# Nanobody replacements against a menaquinol:cytochrome c oxidoreductase subunit

The target is the iron-sulfur subunit of menaquinol:cytochrome c oxidoreductase from Alicyclobacillaceae.

Target sequence: MRDEAVHSHRGREWTRRQFLTYALGGTGAFIGASILAPLVTFSLDPLRRSTGSRFVEVGSIGEFNQDLPKQIHFKVAQADGWIQGEATMTAWVILKGQEVLAMSPRCTHLGCQVNGTVDAAGNPVPSTDGQWWFHCPCHGGRYTKYGINDPTTPPQRPLDVYEVKVDNGKVLLGPIHQRTV

Starting nanobody, numbered sequentially along the chain: QVQLVESGGGLVQAGDSLRLACAASGITFSTYAMGWFRQAPGKEREYIARINSDGDMTYYADSVKGRYTISRDNAKNTAYLQMNSLKPEDTANYYCAANKSLGFTTEEEYYDYWGQGTQVTVSS

The two are predicted to dock like this:
């Protein structure tokens, strides 16, 4: 009464060998993909990562003047492999002739941050030290309002400058470069 | 029509000096910053140097800093590139370019006018 009815239900049963083969192959493919996909994605990530514009908008050109540098702060995306972050950059911006001059505040002696000549509210004012408008607090470095070093003080070159673009009256700052004058 | 014409290229030995000139016409030269770029065989064109319109601000790529000097003579509508201590790696086609942007840039797309190039070959 039992046993003969069982054989009428021969559905598509996998044999033990077929199941183990598919399970082992499927597990192997999953493990392989789990290892290779991150490796490939990681290896190609720098190539696929759109380097966004290396330039950051910092204001309208009308916000700056030819008389005294204006301090600005702006954020730059930093990427180091897997880590994404922001760094706050500082620039001093003045118009010189027909060009925007954007200066790094990093002293060219040992990397202290120079101070501009400002009042108690932080507004730029004329220098009280002749032509020297920037002063490094660490070793007495001095620079003109155009960032040209006083050769009688430790710095050996002018303040570094940012790359500048002006698009539709908007000032954008890019990477820092050394200059000779 | 605007025209920038480079001259002064040629074949020289390693350690030699060479002076390139870029004669400009069809622009108000004194309102343009001038740049020099180079392209070695099989490489992308690279920035070398820039001088502002007044001639009082100069910029150099690290690869040529201390060996190359950019200058200009606004009375002659001409920019110059003095190249000293030349190396075989300096072998390239050298281009001058004019930029009326309101700031320093190394990006080619911001240079409005380009010369045809002059070949500099430095043999070892």
């Amino acid at each position: 009464m039992r046993d003969e009815a069982v054989h009428s239900h021969r559905g598509r049963e996998w044999t033990r060998r077929q199941f183990l083969t598919y399970a082992l192959g499927g597990t192997g493919a999953f493990i392989g993909a789990s290892i290779l996909a991150p490796l490939v994605t990681f290896s190609l990530d720098p190539l696929r990562r759109s380097t966004g514009s290396r330039f950051v908008e910092v204001g309208s050109i009308g916000e700056f003047n030819q008389d005294l540098p204006k301090q600005i702060h702006f954020k730059v995306a930093q990427a180091d492999g897997w880590i994404q972050g922001e760094a706050t950059m500082t620039a001093w911006v003045i118009l010189k002739g027909q060009e925007v001059l954007a200066m790094s505040p990093r002293c060219t002696h040992l990397g202290c941050q120079v101070n501009g000549t400002v009042d108690a509210a932080g507004n730029p004012v004329p220098s009280t030290d002749g032509q020297w408008w920037f002063h490094c607090p660490c070793h007495g470095g001095r620079y003109t309002k155009y960032g040209i070093n006083d050769p009688t003080t430790p710095p050996q070159r002018p303040l570094d400058v940012y790359e500048v673009k002006v698009d539709n009256g908007k000032v954008l700052l890019g990477p820092i470069h050394q200059r000779t004058v | 029509q605007v025209q920038l014409v480079e001259s002064g290229g040629g074949l020289v030995q390693a350690g030699d000096s060479l002076r390139l000139a870029c004669a400009a016409s069809g622009i108000t030269f004194s309102t343009y910053a001038m740049g020099w770029f180079r392209q070695a065989p099989g490489k992308e064109r690279e920035y070398i140097a820039r001088i502002n319109s007044d001639g009082d601000m100069t910029y150099y790529a690290d690869s040529v800093k201390g060996r190359y000097t950019i200058s200009r003579d606004n009375a002659k509508n001409t920019a110059y590139l003095q190249m000293n201590s030349l190396k075989p790696e300096d072998t390239a086609n050298y281009y001058c370019a004019a930029n009326k942007s309101l700031g320093f840039t190394t990006e080619e797309e911001y240079y409005d006018y380009w010369g045809q190039g002059t070949q500099v070959t430095v043999s070892s």

All structures and changes in binding here are computed predictions, not measurements.

## 1. S101V

With S101V in the binder's CDR3, predicted binding is reduced relative to the parent sequence, meaning the best design so far. Serine only grazes target V164, and valine does the same. The contacts do not explain the loss, though a β-branched side chain may suit the loop less well. S101 stays.

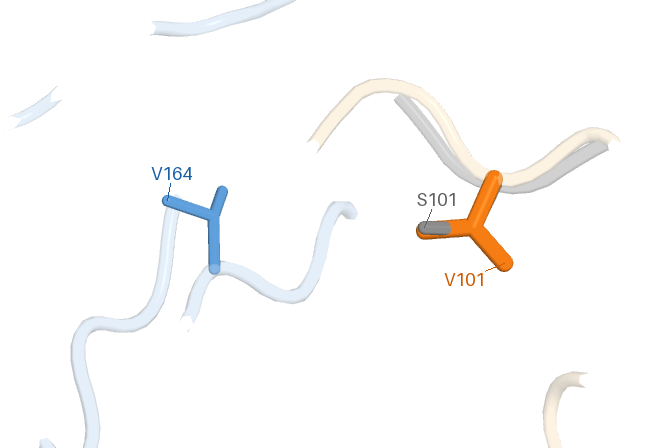
S101V beside target V164, with the old side chain in gray, the new one in orange and target residues in blue. In every panel, a dashed line is a polar contact in that particular model; the text goes by what most predictions agree on, which may be fewer bonds.

## 2. N52R

The CDR2 replacement N52R is expected to hurt considerably. Asparagine hardly reaches target E99, whereas arginine forms a salt bridge with it and hydrogen-bonds to the backbone of target K96. It also brings a positive charge close to that lysine. Repulsion or crowding may outweigh the new bonds, and the parent sequence stands.

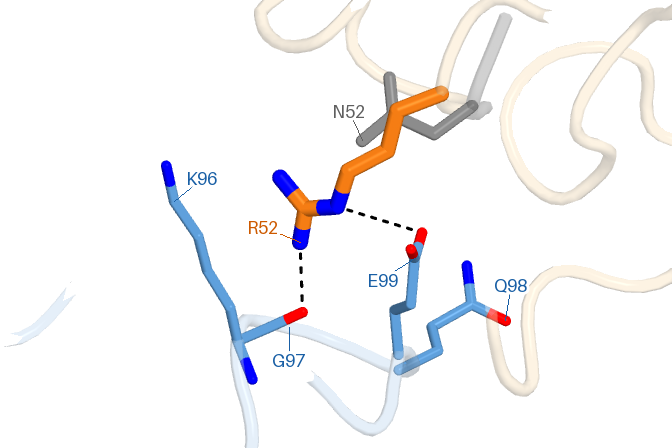
N52R with target K96, G97, Q98 and E99.

## 3. G103R

Predicted affinity decreases sharply with G103R. This CDR3 glycine lies lightly against target E99, V100 and V164, between binder residues that hydrogen-bond to the target's backbone. With arginine, the nanobody cannot be placed reliably. A long side chain probably does not fit so close to the target's strands, and the glycine is kept.

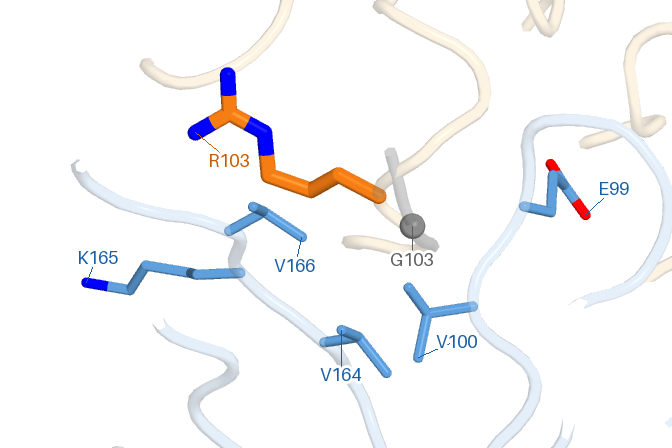
G103R with target E99, V100 and V164 to V166.

## 4. D56L

For D56L in CDR2, the predicted effect is strongly negative. Aspartate forms a salt bridge with target K96, while leucine merely brushes K96 and V181. The candidate gives up a charge pair for almost no hydrophobic contact, which likely explains the loss. D56 remains.

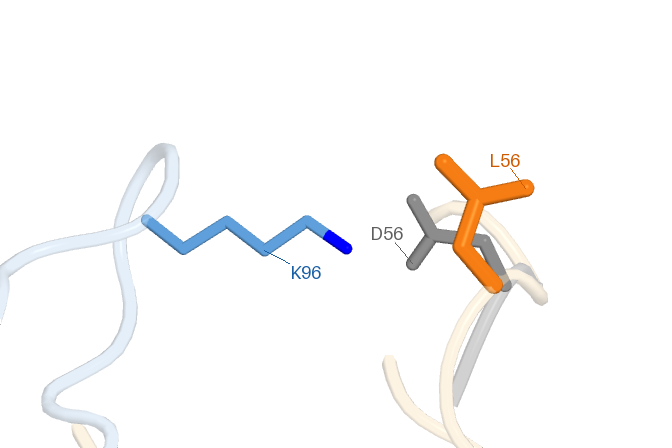
D56L next to target K96.

## 5. T105K

The modelled interface deteriorates badly with T105K. The CDR3 threonine makes only faint contact with target F55, E163 and V164, yet the lysine candidate has no dependable binding geometry. Its length, or its charge near target K165, may be responsible. The replacement is dropped.

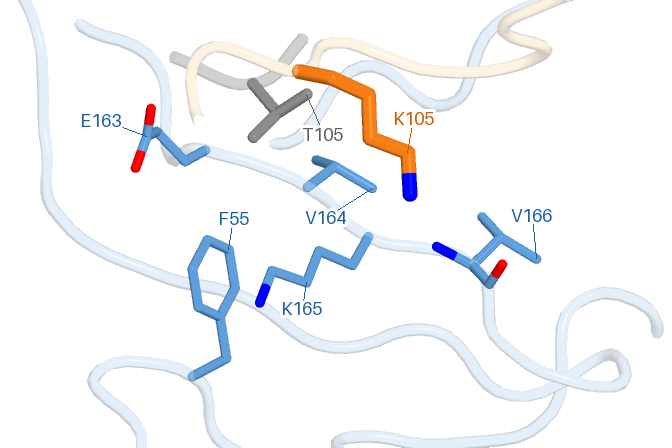
T105K overlaid on the parent's pose, with target F55 and E163 to V166.

## 6. N52H/F104E/Y110E

Together, N52H/F104E/Y110E greatly reduce predicted binding. In the parent sequence, binder F104 rests against target V161, E163 and H177, binder Y110 lies along target K165 and hydrogen-bonds to it, and binder N52 skims target E99. The candidate yields no trustworthy complex. Losing both rings and adding negative charge near target E163 are plausible causes, but the effects cannot be separated. None of the replacements is kept.

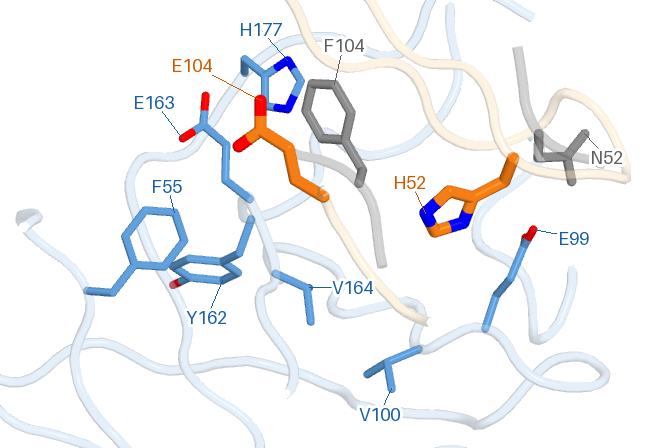
F104E and N52H with target residues including E99, E163, V164 and H177.

## 7. E109D

Predicted affinity increases with E109D in CDR3. Glutamate has marginal contact with target K165, and the shorter aspartate has no persistent contact with the target at all. No new interaction at this position accounts for the gain, which may come indirectly through the loop's shape. This candidate becomes the parent sequence.

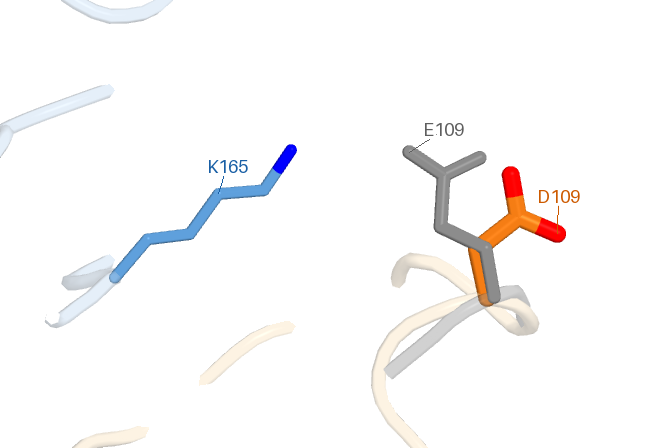
E109D near target K165.

## 8. Y59T/L102P/F104W

The modelled interface improves with Y59T/L102P/F104W. In CDR3, tryptophan keeps phenylalanine's backbone hydrogen bond with target V164 and its contact with E163 and H177. It also reaches V161 and Y162 and hydrogen-bonds to the Y162 backbone. Proline preserves leucine's backbone bond with target V100 and its contact with V166, and may stiffen the loop.

In CDR2, threonine still touches target R179 but gives up tyrosine's contact with V161. Binder M57 shifts from target K96 and E99 to R179, and binder T58 gains a backbone hydrogen bond with target T180. This comparison cannot credit any one replacement, and all three are carried forward.

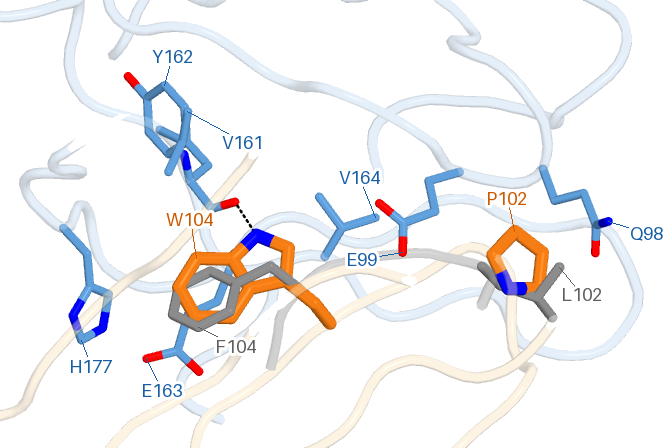
F104W and L102P with target Q98, E99, V161 to V164 and H177.

## 9. W104Y

W104Y is expected to hurt a great deal. Tyrosine retains the backbone bond with target V164 and the contact with E163, but loses V161, Y162 and H177, including the hydrogen bond to the Y162 backbone. Binder M57 and T58 also lose their new links to target R179 and T180. The broad indole, with its NH donor, appears to fit this site much better than a phenol does. W104 stays.

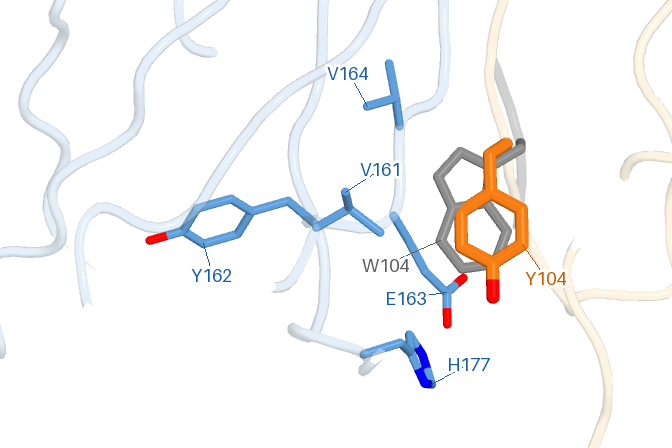
W104Y with target V161 to V164 and H177.

## 10. T58F

The predicted effect of T58F in CDR2 is positive. Phenylalanine keeps the backbone hydrogen bond with target T180 and the contact with V181. Threonine's additional hydrogen bond to T180 disappears, as does the contact between binder Y60 and that residue. A larger nonpolar surface against the target's terminal valine may more than compensate. F58 joins the parent sequence.

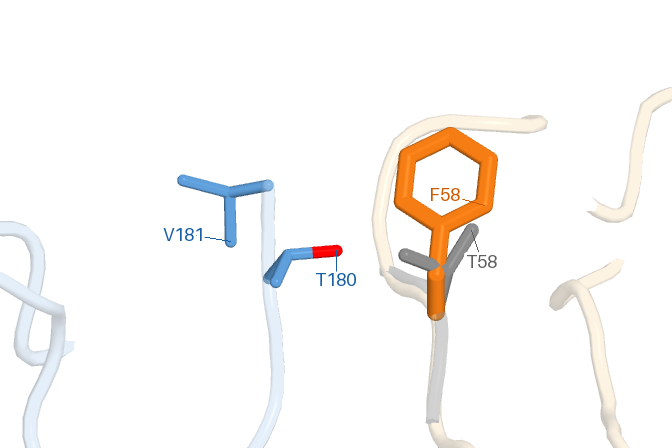
T58F beside target T180 and V181.

## 11. D56T/S101D/P102G

With D56T/S101D/P102G, predicted affinity decreases substantially. Threonine makes a hydrogen bond to target K96 in place of aspartate's salt bridge. At binder position 101, where serine only grazed target V166, aspartate brings a negative charge near target E99. Glycine keeps the backbone bond with target V100 but loses proline's contact with V166.

Any of these could contribute, and a new salt bridge between binder D109 and target K165 does not rescue the candidate. The parent sequence is retained.

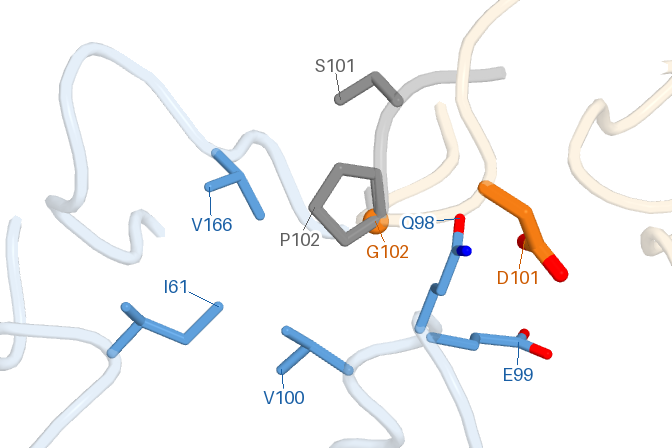
P102G and S101D with target I61, Q98, E99, V100 and V166.

## 12. Y110N

Predicted binding is reduced by Y110N. In the current parent sequence, this CDR3 tyrosine lies along target K165 and hydrogen-bonds to the backbone of V166. Asparagine holds no lasting contact with the target. It is probably too short for that bond and has no ring to cover the lysine's aliphatic stretch, so Y110 is kept.

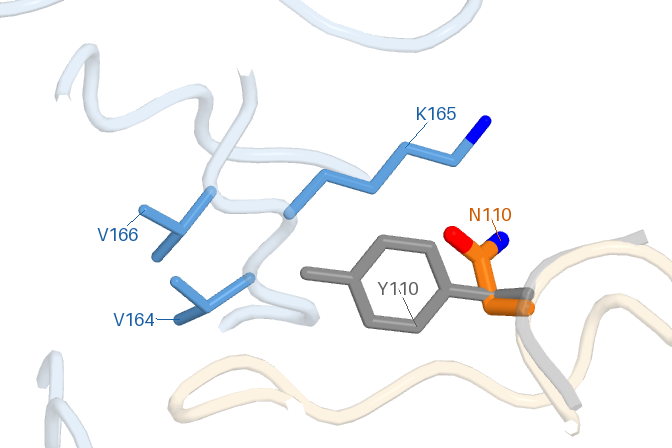
Y110N with target V164, K165 and V166.

## 13. N52H

Tested alone, N52H has a negative predicted effect. Histidine turns asparagine's faint contact with target E99 into direct packing and a hydrogen bond, and binder D54 gains a salt bridge with target K96. These gains do not explain the result. As with arginine, a larger residue here adds contacts yet fares worse, suggesting limited room. N52 stays.

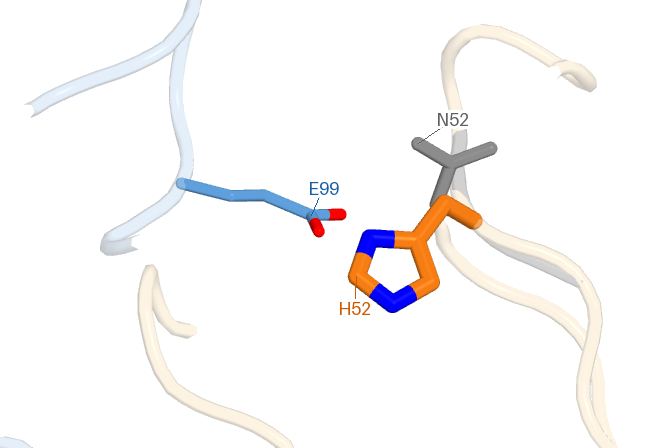
N52H next to target E99.

## 14. F58D

The modelled interface deteriorates with F58D. Where phenylalanine paired its backbone with target T180 and leaned on V181, aspartate touches and hydrogen-bonds to both. Binder T59 moves from target R179 to H177, and binder E107 loses contact with target F55. The cost of burying a carboxylate near the target's C-terminus may exceed the value of its bonds. F58 is retained.

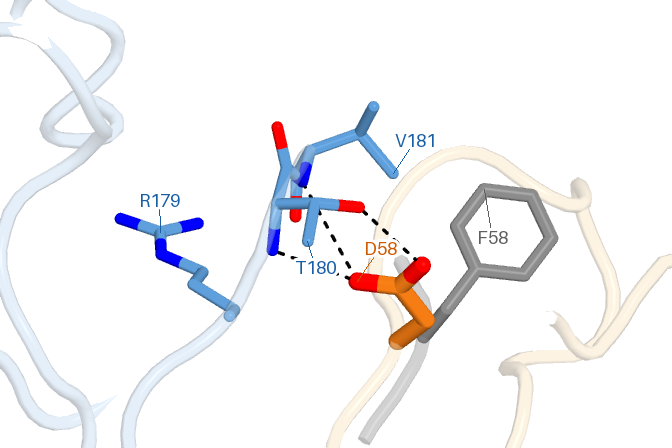
F58D with target R179, T180 and V181.

## 15. R50Y

R50Y in CDR2 causes a large decrease in predicted affinity. Arginine forms a salt bridge with target E99, which the neutral tyrosine scarcely contacts. Binder N52 and S53 pick up interactions with E99, but these apparently cannot substitute for the charge pair. Binder T105 also loses contact with target E163. The arginine stays.

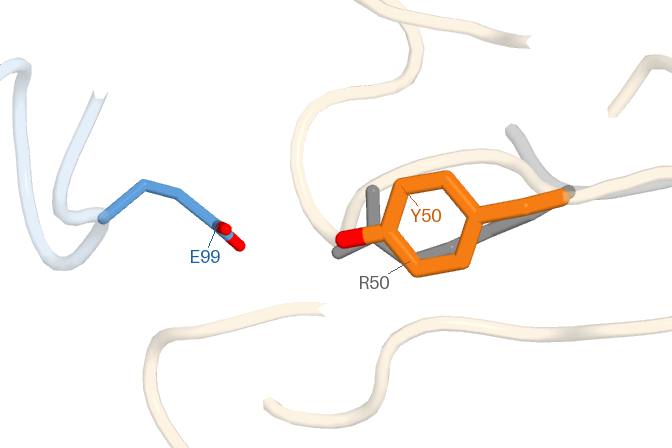
R50Y next to target E99.

## 16. N52K/S53Y/G103K

The combination N52K/S53Y/G103K is expected to hurt severely. All three original residues are small and only lightly engaged: binder N52 with target E99, binder S53 with Q98 and E99, and binder G103 with V164 and V166. The candidate's placement is too uncertain to read contacts from. Crowding would agree with the earlier results at positions 52 and 103, though no single cause is isolated. The parent sequence stands.

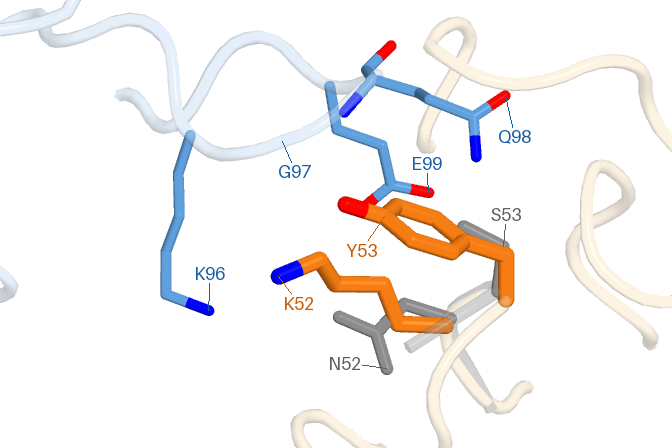
S53Y and N52K overlaid on the parent's pose, with target K96 to E99.

## 17. E107L

Predicted binding is heavily reduced with E107L. In the parent sequence, this CDR3 glutamate forms salt bridges with target R54 and K165 and rests against R54 and F55. With leucine, no reliable arrangement of the complex emerges. This basic patch seems to need a negative partner, so E107 remains.

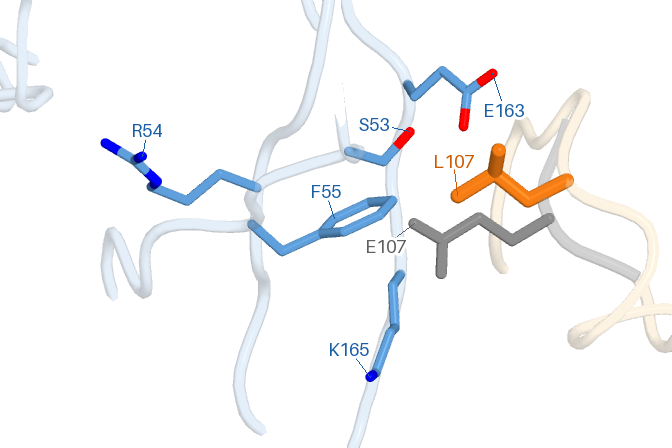
E107L with target residues including R54, F55, E163 and K165.

## 18. F58W/T106E/E107G

For F58W/T106E/E107G, the predicted effect is large and negative. Tryptophan extends phenylalanine's contact with target V181 to T180 and hydrogen-bonds to the backbone of both. Glutamate at binder position 106 gains a hydrogen bond to target H177, but trades threonine's side-chain bond with target E163 for a like-charge pairing. Glycine at 107 loses the salt bridges with target R54 and K165 and the contact with F55.

The charge changes are plausible causes, although the tryptophan's own effect is unknown. The candidate is set aside.

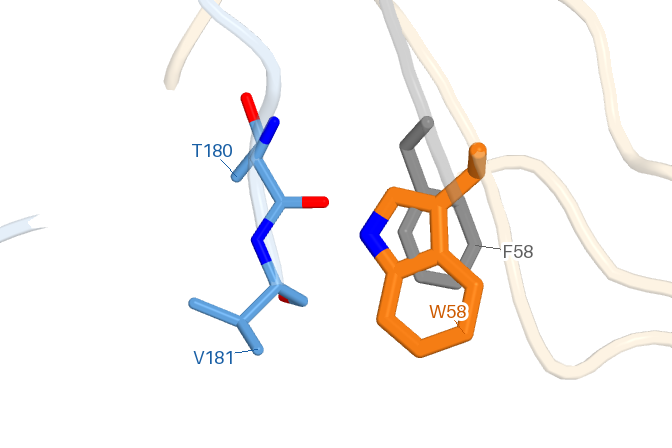
F58W beside target T180 and V181.

## The final design

The best design is candidate 10, carrying T58F/Y59T/L102P/F104W/E109D. Its predicted binding is greatly improved over the starting nanobody, and its interface is modelled with confidence.

Final sequence: QVQLVESGGGLVQAGDSLRLACAASGITFSTYAMGWFRQAPGKEREYIARINSDGDMFTYADSVKGRYTISRDNAKNTAYLQMNSLKPEDTANYYCAANKSPGWTTEEDYYDYWGQGTQVTVSS

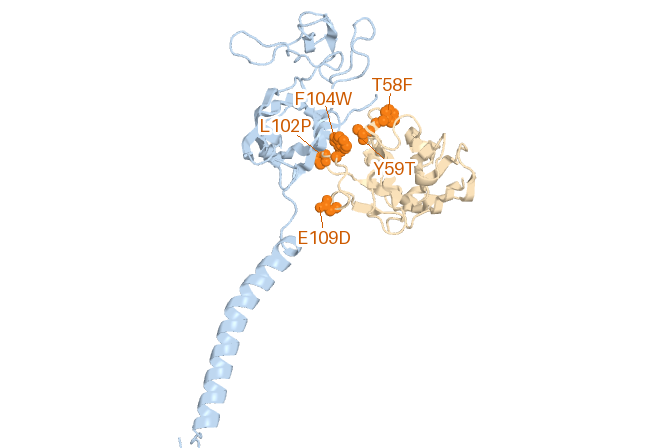
The whole final complex, with the target in pale blue, the binder in pale orange and side chains that differ from the start as orange spheres.

## What this target wants from a binder

The predictions favor a CDR3 that hydrogen-bonds to the target's strand backbone, through binder position 102 with V100 and position 104 with V164. Tryptophan is the preferred side chain at 104, covering target V161 to E163 and H177. Proline at 102 and tyrosine at 110 engage target V166, with the tyrosine also lying along K165. Threonines at 105 and 106 offer small, neutral hydrogen-bond partners for target E163.

Complementary charges are favored at three binder positions: R50 for target E99, D56 for target K96, and E107 for target R54 and K165. At binder position 58, phenylalanine against target V181 does better than threonine or aspartate, while binder M57 and T59 rest against target R179. Aspartate is preferred to glutamate at binder position 109, for reasons the contacts leave unclear.

The predictions argue against removing those charge pairs, shrinking W104 or Y110, or enlarging binder N52, S101, G103 or T105, where light contact does not appear to mean spare room. Like charges near target K96, E99 or E163 are also suspect, although they always came with other changes in size or contact. Extra hydrogen bonds alone are no guarantee of better predicted binding.